# Designing a minibinder for a PQQ-binding-like beta-propeller repeat protein

The target was a PQQ-binding-like beta-propeller repeat protein from Gammaproteobacteria, possibly a single domain of it.

Target sequence: MCPGFQSNSRPAPPVVAPIERNGIRYEQDMQSYDHGGDQPGGYLTAIDVKTGERLWMVKVYEVSDQSESGVDSIGIYFKSMALIPGRDALEIEDETGRRFIFDLINKTSDQVSETLIDTLGPIKIPQ

Starting binder: QINLEFTERDLEYDGYNARRIFAEYANSPADVAVIRRNIEASPYRERLLRIFDRFLEKRAAAQ

Folding the sequences together gives this model.
């Protein structure tokens, strides 16, 4: 017999470790509705490590499930998150395989094509 | 009669379990009123109200 209560639970998303840099902890917000969010998943939060104060929360991508008829969206959470060496930016992958470069200075997100990344290779910063 | 006792686990993943419960039980205006009263009796009422209000908003927009 399938457990009825278990069928109402979403599978846990991957665990994505926070990243600490320059006194700030960057983490996925798993309770975004508590912080003014309007979708399940896709939020990055910056926290002051010394004080624990939430500095900001920004939507990295849209969870666009327009086919919802008032029923719940399962959500789209991060699959991975990593600091990009030599930049003030994070690389974020979501559960559907979309990849994003999040600029920590401007707090902006740009989706990156796998084809474009493969074609360009590592980007060298001019001096 | 709906008698709901929400736990902290029901709030995980932006309230996924809570949202599933709302979808199952909020079938009439009377059901909505009962659910709201159960939420207001909960120690998580403020968080649950945010989720429930968004659920009702999305349901209304879909009709």
């Amino acid at each position: 017999m399938c457990p009825g209560f278990q069928s109402n639970s979403r599978p846990a998303p991957p665990v994505v470790a926070p990243i600490e840099r320059n006194g700030i902890r960057y983490e996925q917000d798993m309770q975004s509705y508590d912080h003014g969010g309007d979708q399940p998943g896709g939020y990055l939060t910056a926290i002051d490590v010394k004080t624990g104060e939430r500095l900001w929360m920004v939507k990295v991508y849209e969870v666009s499930d327009q086919s919802e008829s008032g029923v719940d969206s399962i959500g789209i959470y991060f699959k991975s998150m990593a600091l990009i060496p030599g930049r003030d930016a994070l690389e974020i992958e979501d559960e559907t395989g979309r990849r994003f470069i999040f600029d920590l200075i401007n707090k902006t997100s740009d989706q990156v094509s796998e084809t474009l990344i493969d074609t360009l290779g590592p980007i060298k910063i001019p001096q | 009669q709906i008698n709901l006792e929400f736990t902290e686990r029901d709030l995980e993943y932006d309230g996924y379990n809570a949202r599933r419960i709302f979808a199952e039980y909020a079938n009439s205006p009377a059901d909505v009123a009962v659910i709201r009263r159960n939420i207001e009796a909960s120690p998580y009422r403020e968080r649950l109200l945010r989720i429930f209000d968004r659920f009702l908003e999305k349901r209304a927009a879909a009709q």

All structures and binding outcomes here were predicted by a computer model, not measured.

## R19→E + R50→M + R54→E

The first mutant replaced three binder arginines. R19 lay against target P40 and hydrogen-bonded to the target's S73 backbone, R50 grazed target Y33 and D34, and R54 rested on target Y33 and D38, bonding to the latter's backbone.

It was predicted to bind far worse than the starting design, and the model could not place it reliably. Glutamates may have been repelled by this aspartate-rich surface, although no single substitution can be blamed.

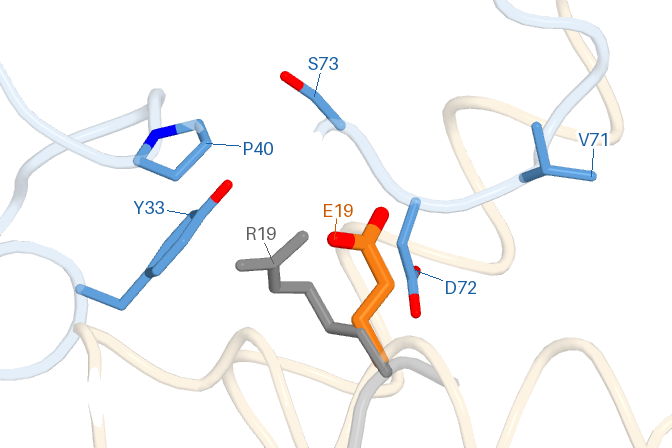
R19→E overlaid on the earlier design's pose near target P40, D72 and S73, with the old side chain gray, the new one orange and target residues blue. Throughout, dashed lines are the polar contacts of just the one model drawn; the text follows the consensus of the predictions, so the two can differ.

## Y16→D + E24→R + K58→G

Binder Y16 leaned on target S9, R10 and I74. E24 had no lasting contact, and K58 only brushed target Y33 and D38.

This mutant was a much poorer predicted binder than the start, with no dependable pose. Aspartate and glycine both favor helices less than the residues they replaced, so two binder helices may have been weakened at once.

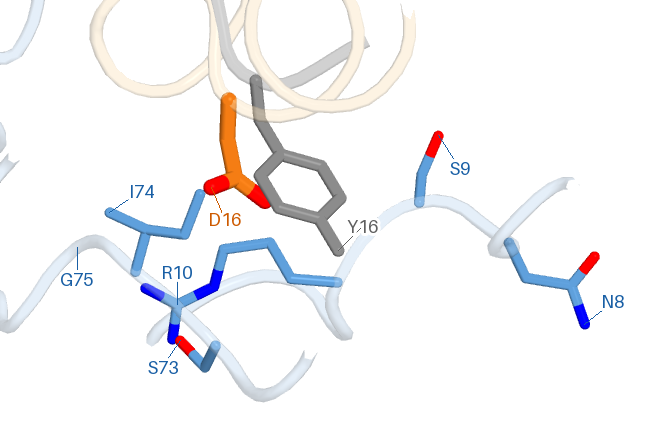
Y16→D with target S9, R10 and I74.

## R50→P

Proline replaced R50, in the binder's third helix, where the arginine had only skimmed target Y33 and D34.

The mutant was inferior to the start by the score, and its placement was uncertain. Proline lacks the backbone NH that a helix uses for hydrogen bonding, so it probably distorted the segment carrying binder R47, I51 and R54.

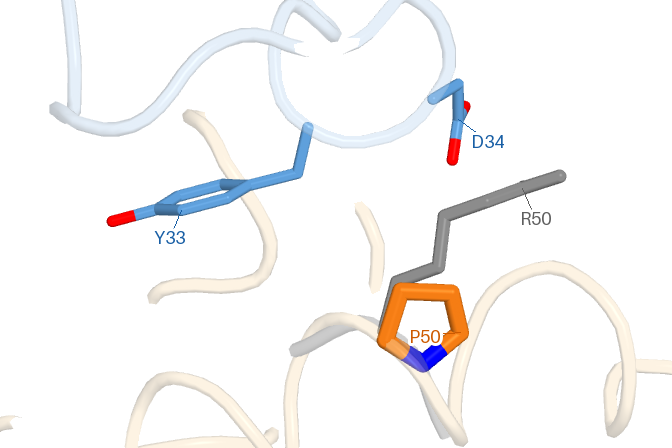
R50→P overlaid on the earlier design's pose beside target Y33 and D34.

## L11→H + R50→Y + F55→Y

The binder's loop residue L11 made a backbone hydrogen bond with target Q31. R50 sat at the fringe of target Y33 and D34, while F55 had no steady partner on the target.

Predicted binding was far worse than for the start. With three simultaneous substitutions and no trustworthy pose, the cause could not be located.

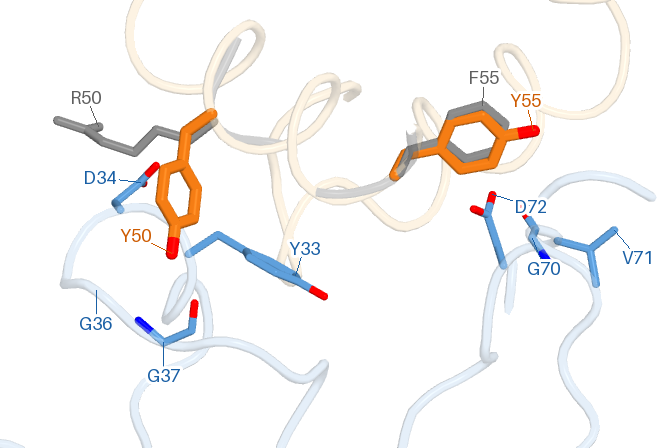
R50→Y + F55→Y overlaid on the earlier design's pose near target Y33, D34, G36 and D72.

## E12→N + N17→H + R47→K

Binder E12 scarcely reached target Q31, N17 hydrogen-bonded to target S9, and R47 lay against target D34 in a salt bridge.

The combination was a poorer predicted binder than the start and gave no settled pose. Histidine and lysine can make similar kinds of bonds to the originals, but their different shapes may have fitted these partners less well.

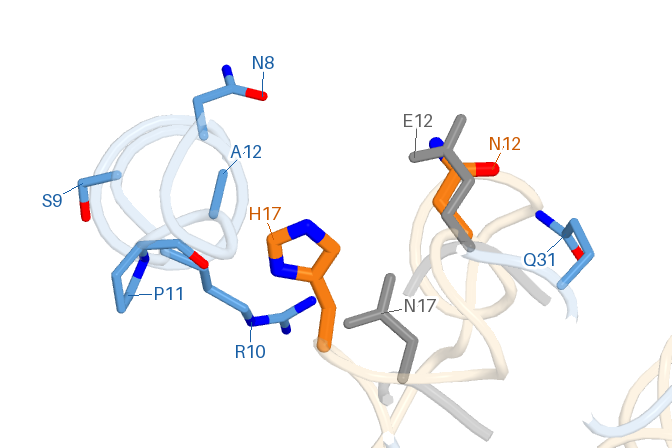
N17→H + E12→N with target S9, R10 and Q31.

## E12→Y

Here E12, the binder loop residue with only a glancing contact to target Q31, was changed alone.

The mutant was predicted to bind worse than the start and could not be docked with confidence. So faint an original contact does not explain the loss.

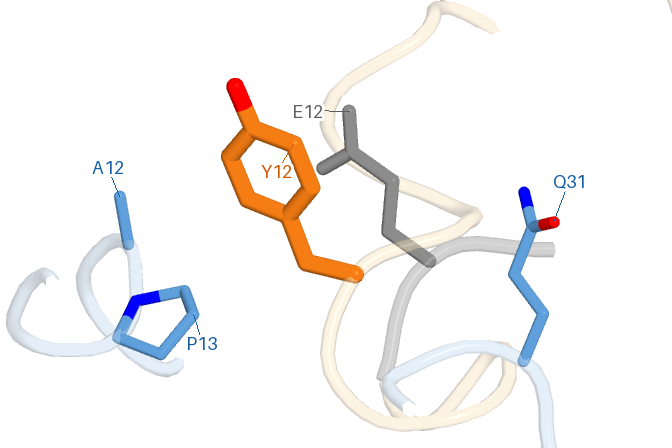
E12→Y with target A12, P13 and Q31.

## Y16→A + R20→Y + K58→R

In the binder's first helix, Y16 rested on target S9, R10 and I74, and R20 just reached target N8. In the third, K58 lightly touched target Y33 and D38.

This mutant was a better predicted binder and became the current lead, carrying all three substitutions forward. A16 stayed against target R10 and made a backbone hydrogen bond with target S9, on which Y20 also settled. R58 lay along target Q39 and P40, bonded to the target's D38 and V63 backbones, and formed a salt bridge with target D72.

Arginine's broad guanidinium group can engage more acceptors at once than lysine's amine, which plausibly suited this pocket. The gain, however, belonged to the three substitutions together.

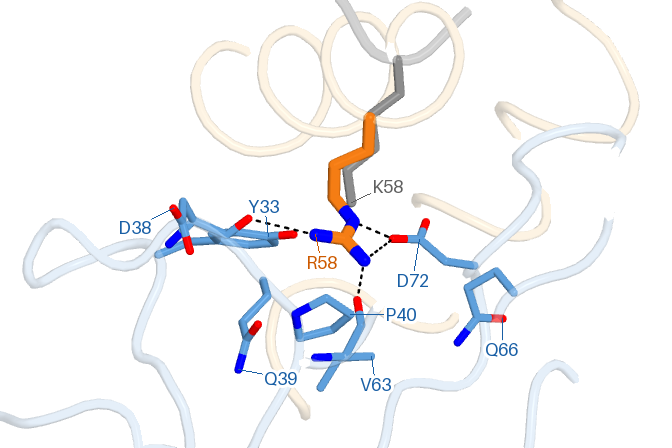
K58→R with target D38, Q39, P40, V63 and D72.

## A23→P

A23, in the first helix of the current lead, had come to rest against target V71.

With proline there, the mutant was far inferior by the score and had no reliable pose. As at position 50, a disrupted helix was the likely reason, this time the one presenting binder R19 and Y20.

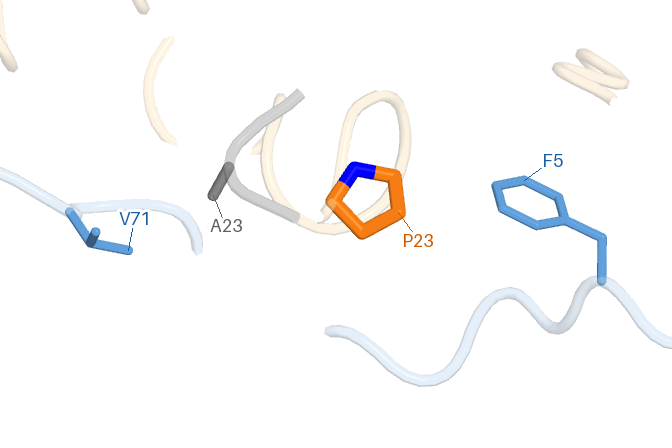
A23→P overlaid on the earlier design's pose near target F5 and V71.

## R47→K

Binder R47, which both pressed against target D34 and paired with its charge, was exchanged for lysine.

The mutant was predicted to bind worse than the current lead. K47 kept the salt bridge but lost the close packing. Elsewhere, binder D14 lost a backbone hydrogen bond with target Q31, and binder N17 left target S7. Positive charge alone was apparently insufficient, and arginine's flat end may have seated better on the aspartate.

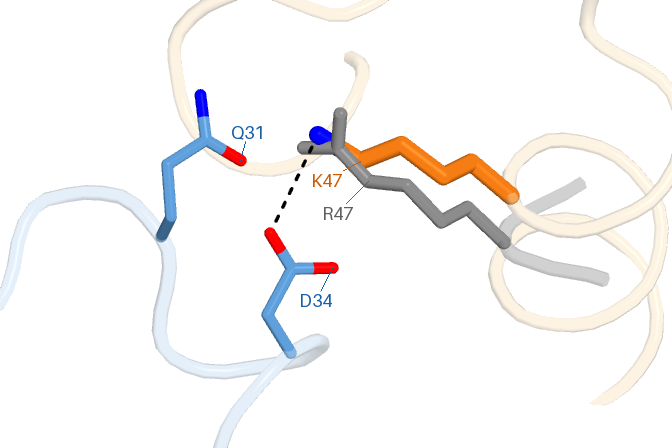
R47→K with target Q31 and D34.

## E12→W + R47→P + R58→W

Binder E12 grazed target Q31, R47 paired with target D34, and R58 bonded to target D72 and the D38 and V63 backbones.

A far poorer predicted binder than the current lead resulted, with no credible pose. Neither proline nor tryptophan can form a salt bridge, and proline may also have strained the third helix.

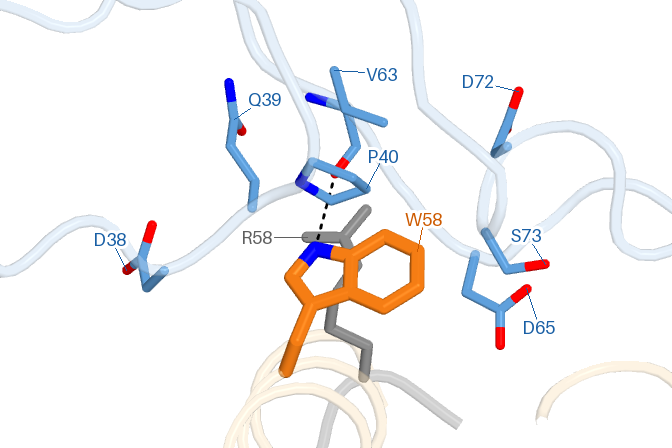
R58→W with target D38, P40, V63 and D72.

## L11→M + D14→S + Y20→F

Binder L11 made a backbone bond with target Q31, and Y20 lay on target S9. D14 nestled among target Q31, Y33 and P40, hydrogen-bonding to target M30, Q31, S32, Y33, G41 and Y77.

By the score, this mutant was inferior to the current lead. S14 kept the bonds to target Q31 and S32 but lost those to M30, Y33, G41 and Y77. M11 only skimmed target Q31, and F20 had no lasting contact. Serine's short hydroxyl probably could not replace a carboxylate accepting bonds from several directions, although the other substitutions may have contributed.

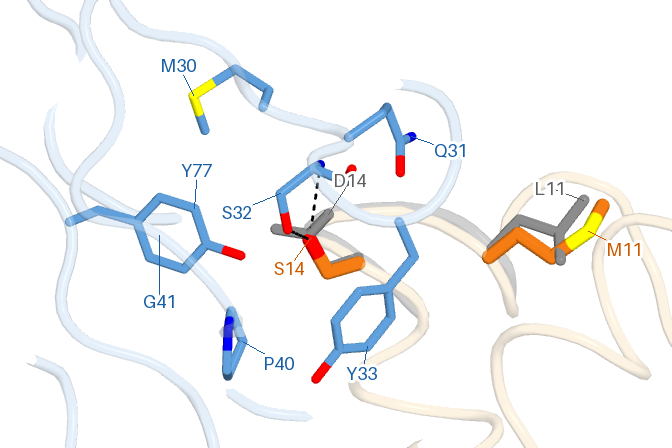
D14→S + L11→M with target Q31, S32, Y33, G41 and Y77.

## L11→W

Binder L11, linked to target Q31 by a backbone hydrogen bond, was replaced on its own.

The mutant was predicted to bind much worse than the current lead, and no convincing pose emerged. Tryptophan can make the same backbone bond, so the contact alone does not explain this. Leucine may have helped to shape the loop leading to binder D14.

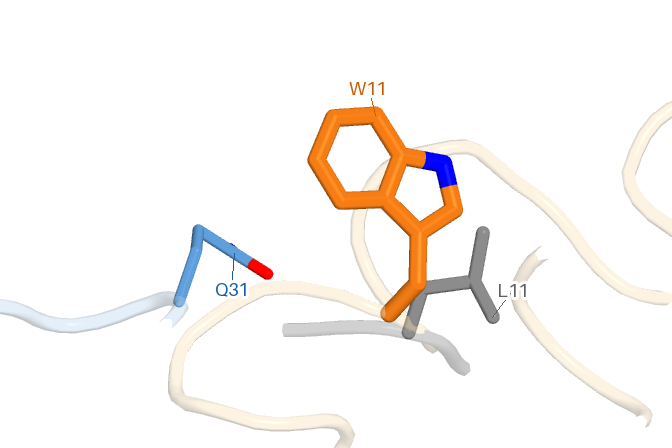
L11→W beside target Q31.

## N3→I + A16→Y + I21→Y

Binder N3 brushed target M1 and C2, A16 touched target S9 and R10, and I21 had no steady contact.

The mutant was far inferior to the current lead by the score. I3 and Y21 found no stable partners. The restored Y16 bonded to the target's P11 backbone and lay against target A12, P13, I74 and Y77. Meanwhile, binder Y13 lost its packing against target Y77, and binder D14 lost target P40 and G41. The ring may have displaced the binder's loop, gaining contacts at the expense of more useful ones, but it was not tested alone.

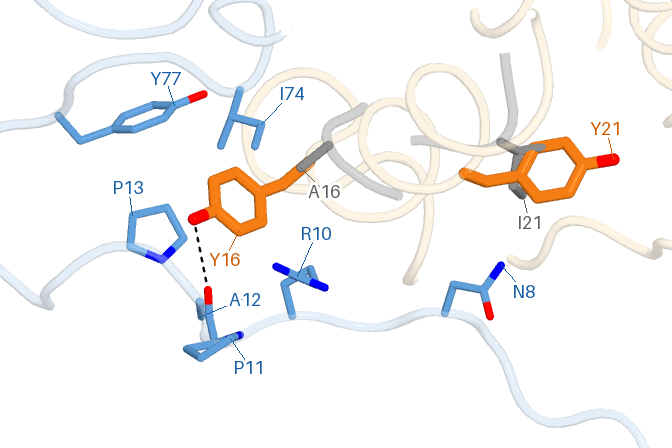
A16→Y + I21→Y with target P11, A12, P13, I74 and Y77.

## R54→Y

In the current lead, R54 lay against target Y33 and D38 and hydrogen-bonded to the target's G37 backbone.

Tyrosine made it a much poorer predicted binder. Y54 kept the packing but not the hydrogen bond, and binder Y13 and D14 lost some of their contacts with target Y77, Q31 and Y33. A flexible, positive side chain seemed to suit the space beside target D38 better than a rigid, neutral ring.

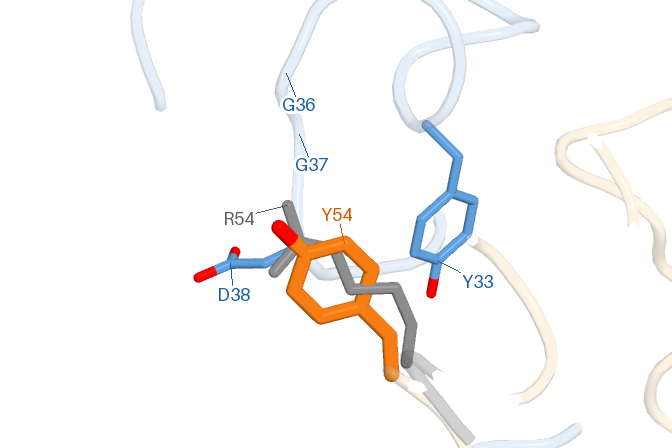
R54→Y with target Y33, G37 and D38.

## A16→V + Y20→L + R58→G

Binder A16 and Y20 both met target S9, with A16 also touching target R10. R58 reached across target Q39 and P40 to pair with target D72.

Predicted binding fell far below that of the current lead, and the pose was unresolved. Glycine removed the side chain behind the salt bridge, and branched valine may have fitted the helix poorly, though these effects could not be separated.

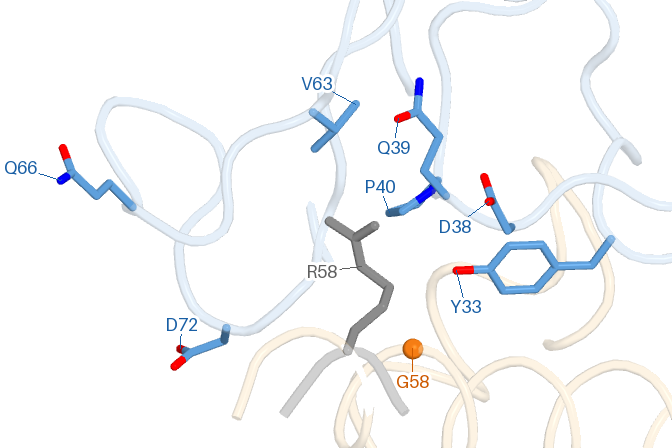
R58→G with target Q39, P40, V63 and D72.

## R50→Y

In the current lead, R50 formed a salt bridge with target D34.

The tyrosine mutant was predicted to bind far better and became the current lead. Y50 lay against target Y33 and G36 and hydrogen-bonded to the target's G36 and G37 backbones, while binder R54 gave up its G37 bond. Glycines leave the backbone exposed, which probably let the ring lie close and its hydroxyl find partners. Binder R47 still paired with target D34.

The same substitution had fared badly alongside L11→H + F55→Y, suggesting that those companions, or the earlier background, had masked its benefit.

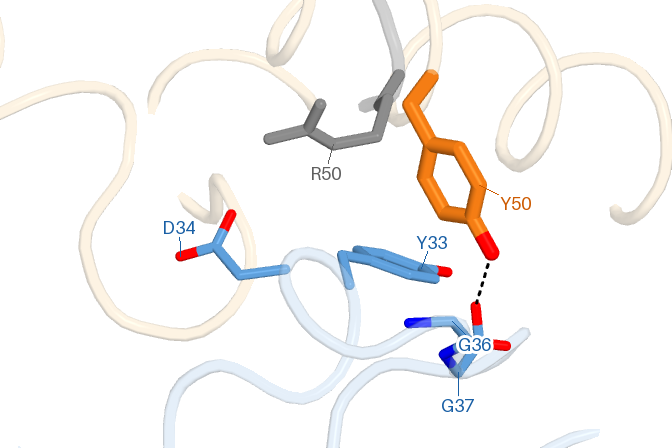
R50→Y with target Y33, D34, G36 and G37.

## F55→L

F55, in the binder's third helix, made no steady contact with the target.

The mutant was predicted to bind much worse than the current lead. L55 did not engage the target either, but binder R58 lost its packing against target D72, and binder R9 left target Q6. The phenylalanine may have supported the binder's fold and so positioned its neighbors.

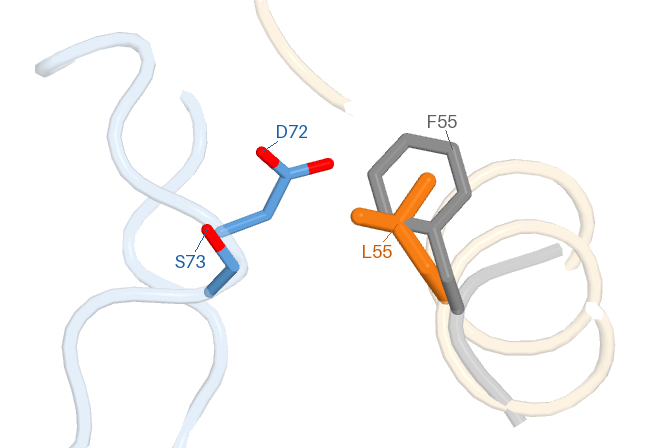
F55→L near target D72 and S73.

## L4→Q + L11→A + D14→S

Binder L4 had no lasting target contact, L11 made its backbone bond with target Q31, and D14 hydrogen-bonded to target Q31, S32, Y33, G41 and Y77.

This mutant was far inferior to the current lead by the score and could not be placed reliably. Serine probably thinned the hydrogen-bond network again, and losing two leucines may have loosened the binder itself.

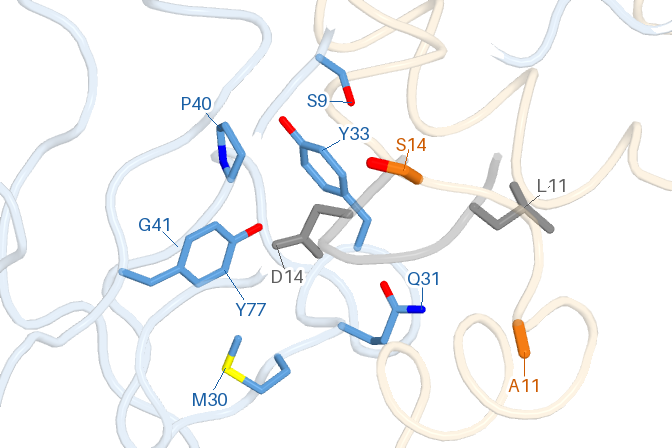
D14→S + L11→A overlaid on the earlier design's pose near target Q31, Y33, G41 and Y77.

## What the predictions favor

The best design carried Y16→A + R20→Y + R50→Y + K58→R. It was a far better predicted binder than the start, with a confidently modelled interface.

Final binder: QINLEFTERDLEYDGANARYIFAEYANSPADVAVIRRNIEASPYRERLLYIFDRFLERRAAAQ

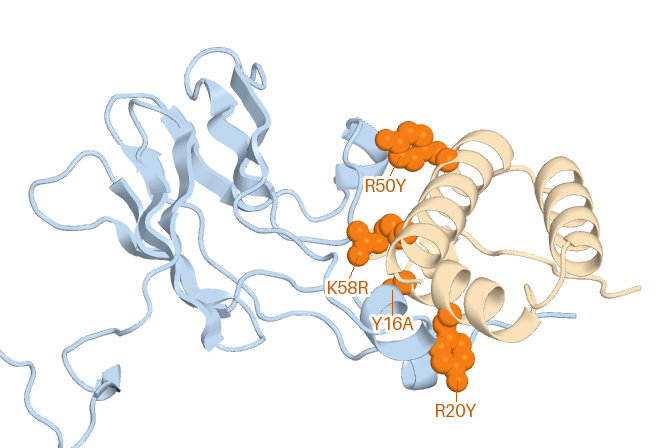
The final complex, with the target pale blue, the binder pale orange and side chains that differ from the start as orange spheres.

The predictions favor a binder loop with aspartate at 14, hydrogen-bonded among target Q31, S32, Y33, G41 and Y77, supported by leucine at 11 and tyrosine at 13. In the first helix they favor small A16 beside target R10, N17 and Y20 at target S9, and R19 at target D72 and S73, although these were only varied in combinations.

In the third helix, they favor arginines at 47, 54 and 58, facing target D34, D38 and D72 respectively. Tyrosine suits position 50, beside target Y33, G36 and G37, with binder I51 also against target Y33.

The predictions argue against prolines within helices, acidic residues facing the target's aspartates, tryptophan at 11, and tyrosine at 12 or 54. Even conservative substitutions such as R47→K and F55→L were unfavorable, the latter at a position with no steady target contact.